# Mutating a nanobody against UPF0149 protein CGSHiGG_07585

The target is UPF0149 protein CGSHiGG_07585 from Haemophilus influenzae.

Target sequence: MLISHSDLNQQLKSAGIGFNATELHGFLSGLLCGGLKDQSWLPLLYQFSNDNHAYPTGLVQPVTELYEKISQTLSDVEGFTFELGLTEDENVFAQADSLSDWANQFLLGLGLAQPKLAKEKGEIGEAVDDLQDICQLGYDEDDNEEELAEALEEIIEYVRTIAMLFYSHFNEEEIESKPVLH

Starting nanobody, numbered sequentially along the chain: QVQLVESGGGLVQPGGSLRLSCVASGFSLSSGSLQILGWFRQAPGKEREGLSLIYSSVESLTSYSDSVKGRFTISRDNAKNTVYLQMNSLKPEDTAVYYCVANLVRNNRFKRYWGQGTQVTVSS

Co-folded model of the target and the binder:
């Protein structure tokens, strides 16, 4: 059974892990979208989130289940079920911060799996540049919350789409359907 | 100062076609910065309805609401700094004011900008 976002956050914090649940989800998604498929995802996770120390035994299993779920949703191109692991806080400013946190760790994971990412051109290169913009996004608390919520929803859908674009690009063997990526 | 100016609205018979244009100024569609551009509409007495988005500036990703999918096509011409909405098979229910929207990153802030709108009327 997949652990809830809030329970995962609590366990990560209690264990002194350097990622929260959103950052963990972003990092794992980045590795998978970059084409990493072997067991090195776990040592990499330990390296970047826990000073090369393994997670407590009780946390390893739910984290592994999350990794497998992310992999499953990314590979299901026609279903388009991949979700970002953003905060459950409905506050739009918390959502915007969560998206920036996710994007930062996603780019880290993606870059670890694809060391030549900075040399990518065309559609992939532009998507990387857009994620870098998202990593740096801020907001004014005086912004119209409804306008921000609409815009944020649109950015989130874009990020879901380009994650699938990266996945397809770096995992060509995983493309099973007739639809062509746009 | 960012501005979006819509044109191409008017009166058209059911089944007809129109092409809306949205000329942008104060930013470039050729910029490498994140841009999410699109069209909304608002019929009298109704909430604004999102119709279509065009995402990046290179090899555009697009989306459409179910109400217009298959009938409307969003596109852009970066050289003319213009976004288009091609509307085919128009129905009386498509009668509304149509707005261009741009979501831009400015000074590390995501800001939304609206045009003033152009009227489309579909009537016999």
């Amino acid at each position: 059974m997949l652990i809830s976002h809030s329970d995962l956050n609590q366990q990560l914090k209690s264990a002194g892990i350097g990622f929260n649940a959103t950052e963990l989800h972003g990092f794992l998604s980045g590795l998978l979208c970059g084409g990493l498929k072997d067991q090195s995802w776990l040592p990499l996770l330990y390296q970047f989130s826990n000073d090369n120390h393994a997670y407590p035994t009780g946390l390893v299993q739910p984290v592994t289940e999350l990794y497998e779920k992310i992999s499953q949703t990314l590979s299901d191109v026609e279903g388009f079920t991949f979700e970002l692991g953003l905060t459950e806080d409905e506050n739009v400013f918390a959502q915007a911060d969560s998206l920036s946190d996710w994007a930062n760790q996603f780019l880290l994971g993606l870059g670890l799996a694809q060391p030549k990412l900075a040399k990518e051109k065309g559609e992939i290169g532009e998507a990387v540049d857009d994620l870098q913009d998202i990593c740096q996004l801020g907001y004014d608390e005086d912004d119209n919350e409804e306008e921000l919520a609409e815009a944020l929803e649109e950015i989130i859908e874009y990020v879901r789409t380009i994650a699938m674009l990266f996945y397809s690009h770096f995992n060509e063997e995983e493309i099973e359907s007739k639809p062509v990526l746009h | 100062q960012v501005q979006l100016v819509e044109s191409g609205g008017g009166l058209v018979q059911p089944g007809g076609s129109l092409r809306l244009s949205c000329v942008a100024s104060g930013f470039s569609l050729s910029s490498g910065s994140l841009q999410i551009l699109g069209w909304f509409r608002q019929a009298p007495g109704k909430e604004r309805e999102g119709l279509s988005l065009i995402y990046s500036s290179v090899e555009s990703l697009t989306s459409y609401s179910d109400s217009v999918k298959g009938r409307f096509t969003i596109s852009r011409d970066n050289a003319k700094n213009t976004v288009y909405l091609q509307m085919n098979s128009l129905k009386p229910e498509d009668t509304a004011v149509y707005y261009c929207v741009a979501n831009l990153v400015r000074n590390n802030r995501f800001k939304r900008y609206w045009g003033q709108g152009t009227q489309v009327t579909v009537s016999s």

All structures and effects on binding described here are computed, and none has been tested by experiment.

1. What does R112F, in the binder's CDR3, do to the starting design? Predicted affinity falls sharply. R112 forms salt bridges with target E150 and E154, whereas the mutant cannot be placed on the target with confidence. Phenylalanine has no charge to offer these carboxylates, which probably explains the loss. The starting design remains the best so far.

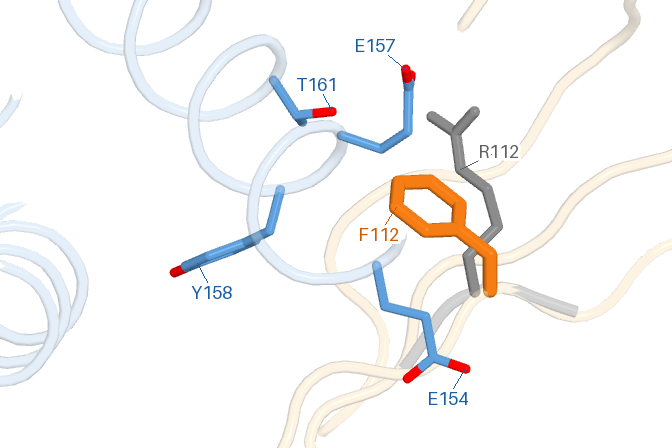
R112F near target E154, E157, Y158 and T161, with the old binder laid onto the new pose, the old side chain gray, the new one orange and target residues blue. The close-ups each come from a single predicted structure, whose polar contacts are dashed; the text follows the consensus of the predictions, so the two can differ.

2. How does L34M, in CDR1, compare? Predicted affinity is essentially unchanged. L34 rests against target D130, D133, I134 and Y158, and its backbone hydrogen-bonds to D133. Methionine keeps all of this except the packing against D133, so a flexible hydrophobic side chain of similar size seems an adequate substitute. With nothing gained, L34 stays.

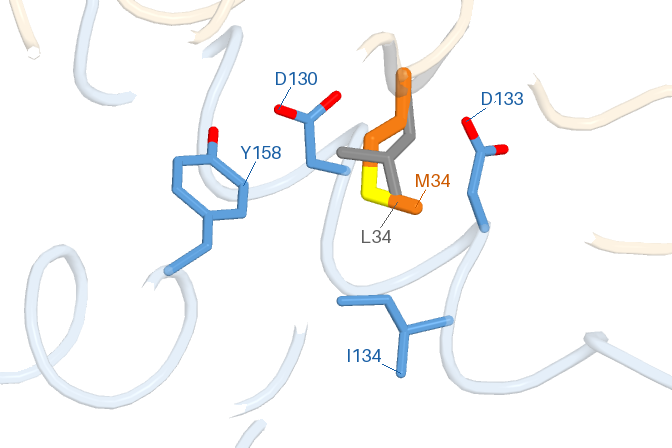
L34M with target D130, D133, I134 and Y158.

3. What follows from R109I in CDR3? This mutation is predicted to strengthen binding. Both side chains lie against target G138 and Y139, but in the mutant the neighboring binder F110 gains a backbone-to-backbone hydrogen bond with G138, while binder V105 loses contact with target L137. A hydrophobic residue may help CDR3 settle along this target loop. R109I is carried forward.

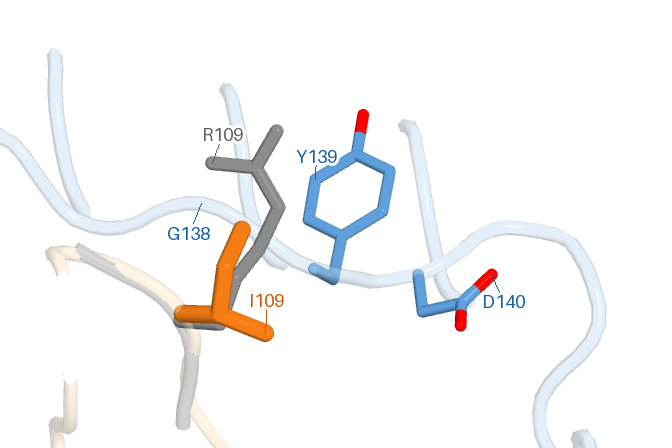
R109I beside target G138, Y139 and D140.

4. With I109 in place, what is the effect of R112N? It is predicted to weaken binding greatly. Arginine pairs with target E150 and E154 and touches A151, while the asparagine mutant has no reliable modeled pose. Since an aromatic and a small polar replacement both fare badly, the position probably needs arginine's charge, its reach or both. R112 is retained.

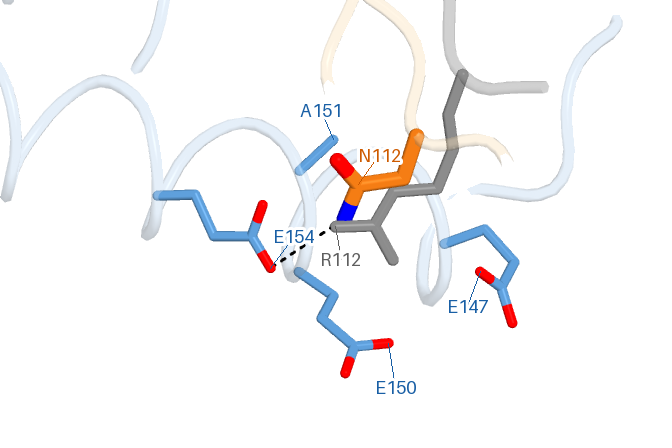
R112N with target E147, E150, A151 and E154.

5. How does the design respond to L34Y in CDR1? Predicted affinity falls steeply. Tyrosine preserves leucine's contacts with target D130, D133, I134 and Y158 and adds I155, and new hydrogen bonds appear in the binder's CDR2. The contacts therefore do not explain the result, though a bulky, polar-tipped ring may fit poorly where leucine and methionine are accommodated. L34 is kept.

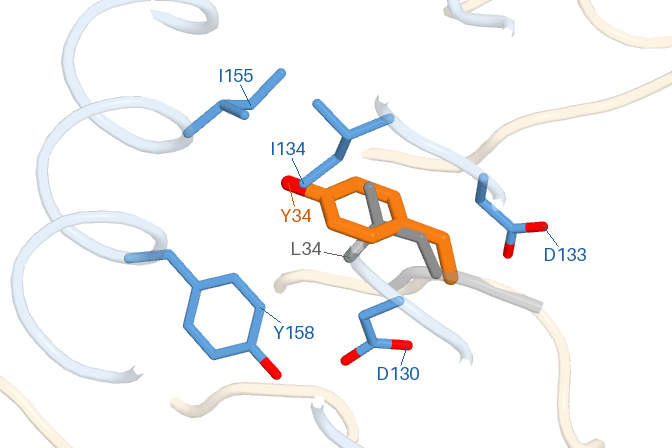
L34Y among target D130, D133, I134, I155 and Y158.

6. What happens with N108L in CDR3? The mutation is predicted to weaken binding. Either residue makes a main-chain hydrogen bond with target G138, but the interface shifts elsewhere. Binder L34 loses its hold on target D133, binder W114 no longer leans on target E147, and binder E59 approaches the like-charged target E126. The cost may thus be indirect, and N108 stays.

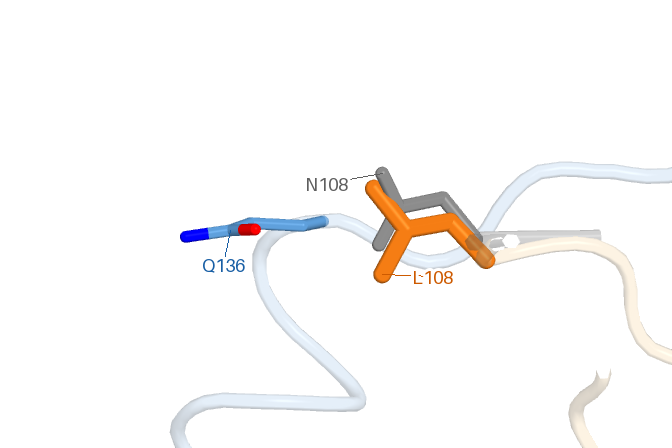
N108L near target Q136.

7. What do the CDR2 mutations S56G+L61I do together? Predicted affinity rises. S56 only grazes target E126, D130 and Y158, and glycine makes no lasting contact. At binder position 61, leucine touches target T161, while isoleucine also reaches Y158. Either added backbone freedom or altered packing could help, and this mutant alone cannot separate them. Both mutations join the best design so far.

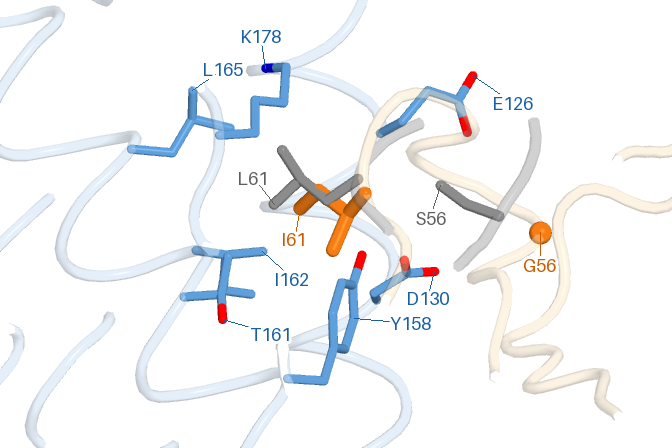
S56G+L61I with target E126, D130, Y158, T161, I162, L165 and K178.

8. Does T62A, also in CDR2, change anything? Predicted affinity holds about level. Threonine merely brushes P179, V180 and L181 at the target's C-terminus, and alanine is just as loosely associated with target H182. This side chain seems to contribute little to the interface. The design keeps T62.

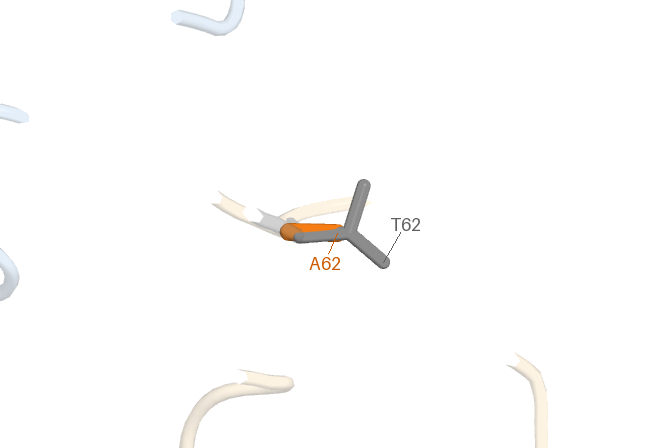
T62A, with no target residue close enough to be drawn.

9. How does I109L in CDR3 compare with the best design so far? Binding is predicted to be much the same. Leucine takes over isoleucine's contacts with target G138 and Y139. This suggests that the site suits an aliphatic side chain, with little regard for where it branches. I109 remains.

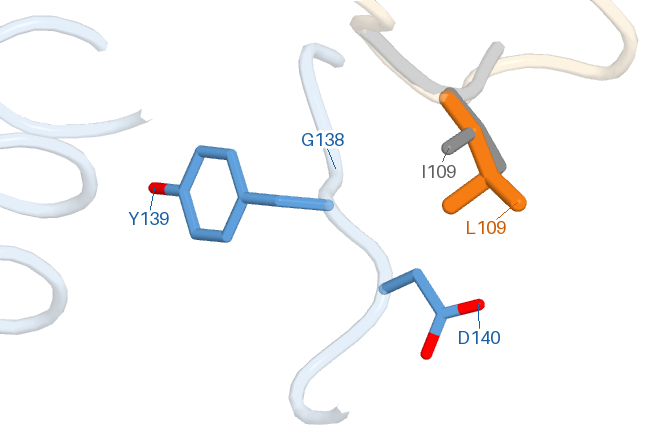
I109L beside target G138, Y139 and D140.

10. What if I61L restores the original CDR2 leucine while G56 stays? There is no appreciable change in predicted affinity. Leucine still meets target T161 but gives up Y158, so that extra contact appears dispensable. Because this mutant separates the earlier pair, it points to S56G as the likelier source of their gain, perhaps by letting the loop adopt a more favorable shape. The best design so far keeps G56 and I61.

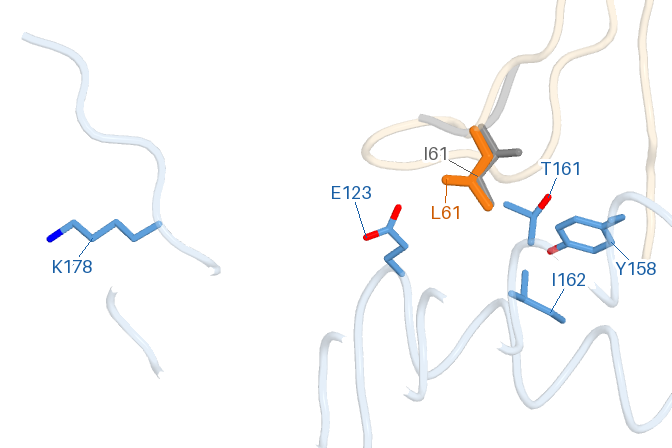
I61L with target E123, Y158, T161, I162 and K178.

11. What does I36H do in CDR1? It leaves predicted affinity about where it was. Isoleucine sits against target I155, and histidine keeps that contact while also touching and hydrogen-bonding to E154. The new bond may only repay the cost of taking polar groups out of water. The mutation is not adopted.

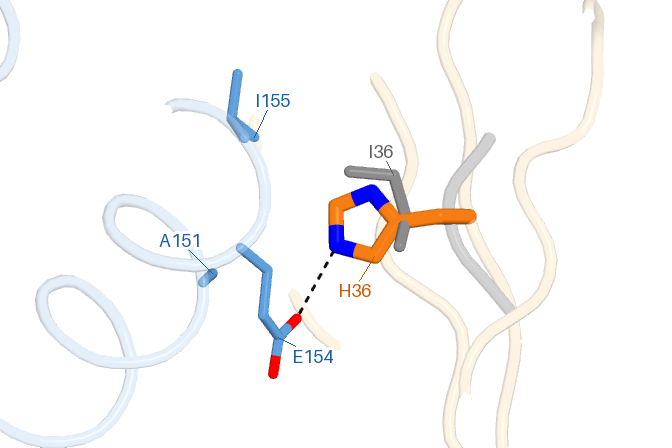
I36H with target A151, E154 and I155.

12. How does Y55V in CDR2 fare? Predicted affinity falls. Tyrosine hydrogen-bonds to the backbone of target E154 and lies against Y158 and L181, whereas valine keeps only the Y158 contact. Valine is short and has no hydroxyl, so lost reach and hydrogen bonding are plausible causes. Y55 stays.

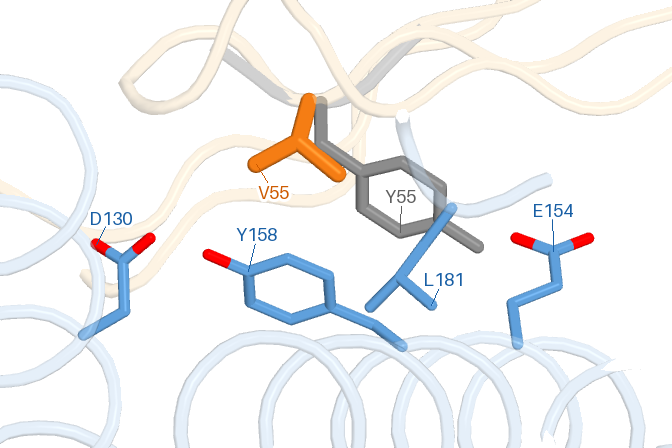
Y55V with target D130, E154, Y158 and L181.

13. What is the result of I36M in CDR1? Predicted affinity probably falls, though this is uncertain. Methionine extends beyond isoleucine's contact with target I155 to E154 and Y158. Binder F40 loses touch with target E150, but that also happens in the neutral I36H mutant, so the contacts give no clear explanation. I36 is retained.

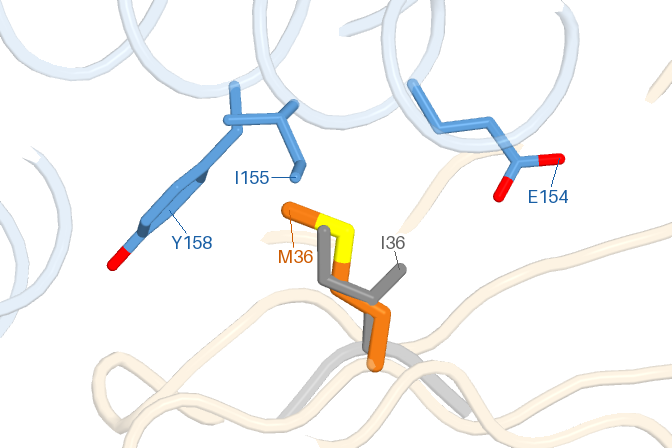
I36M with target E154, I155 and Y158.

14. What difference does S60Q make in CDR2? Predicted binding hardly moves. Serine hydrogen-bonds to target E123 and touches K178, while glutamine finds no stable partner. Either those contacts matter little or new ones compensate, including a backbone hydrogen bond between binder E59 and target E126. S60 stays.

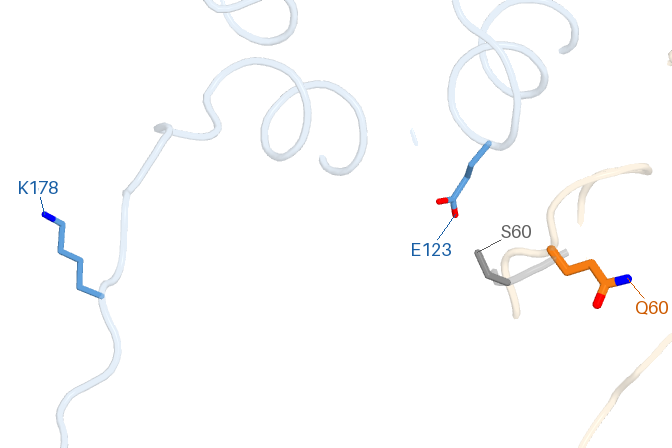
S60Q near target E123 and K178.

15. What does the neighboring CDR2 mutation E59S do? It is predicted to strengthen binding. Glutamate has no persistent contact with the target, whereas serine nestles against target E123 and makes both backbone and side-chain hydrogen bonds with E126. Binder V58 also gains contact with target G122. Replacing a negative charge with a small hydrogen-bond donor probably lets the loop approach this acidic helix. E59S is carried forward.

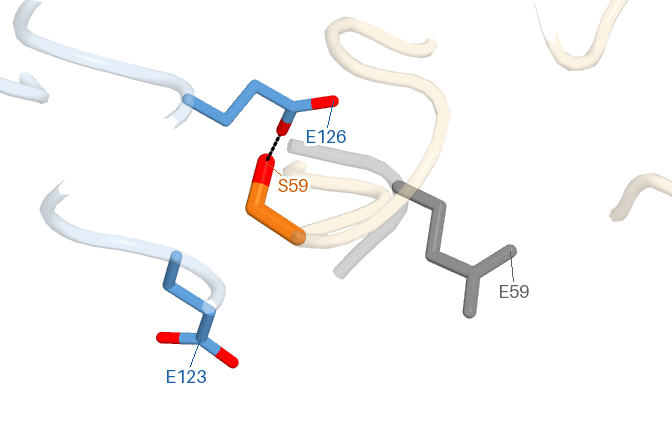
E59S with target E123 and E126.

The best design overall carries S56G+E59S+L61I+R109I. Its predicted affinity is far higher than that of the starting nanobody, and its interface is modeled with confidence.

Final sequence: QVQLVESGGGLVQPGGSLRLSCVASGFSLSSGSLQILGWFRQAPGKEREGLSLIYGSVSSITSYSDSVKGRFTISRDNAKNTVYLQMNSLKPEDTAVYYCVANLVRNNIFKRYWGQGTQVTVSS

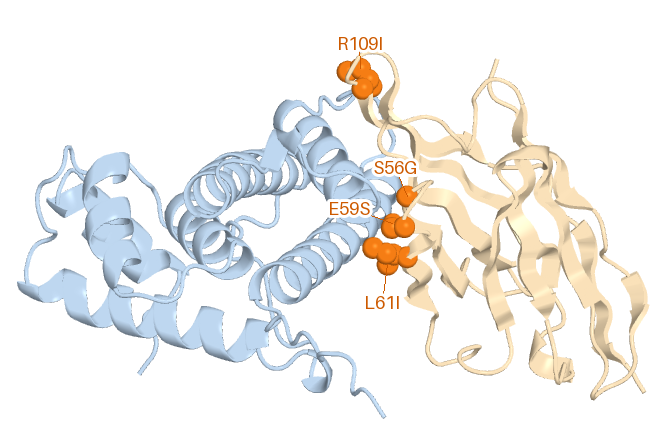
The final complex, with the target pale blue, the binder pale orange and the side chains that differ from the start as orange spheres.

The predictions favor a binder that complements this target's acidic helices while covering the hydrophobic residues among them. In CDR3, they favor arginine at 112, paired with target E150 and E154, along with asparagine at 108 and isoleucine or leucine at 109 beside target G138. Binder F110 covers target L137, Y139, A151 and I155, and binder R48, N103 and W114 engage target glutamates, although no mutant tests these positions.

In CDR1, the predictions favor leucine or methionine at 34, against target I134 and Y158, and isoleucine or histidine at 36, against target I155. In CDR2, they favor tyrosine at 55, probably glycine at 56, and a small, uncharged serine at 59 facing target E123 and E126. Binder position 61 accepts leucine or isoleucine, and 60 and 62 tolerate the replacements tried.

The changes to avoid, by these predictions, are replacing R112 with a neutral residue, shortening Y55 to valine, and placing tyrosine at 34, leucine at 108 or probably methionine at 36. Glutamate at 59 is also best avoided. Extra contacts alone are a poor guide, since a larger side chain can touch more of this target without raising predicted affinity.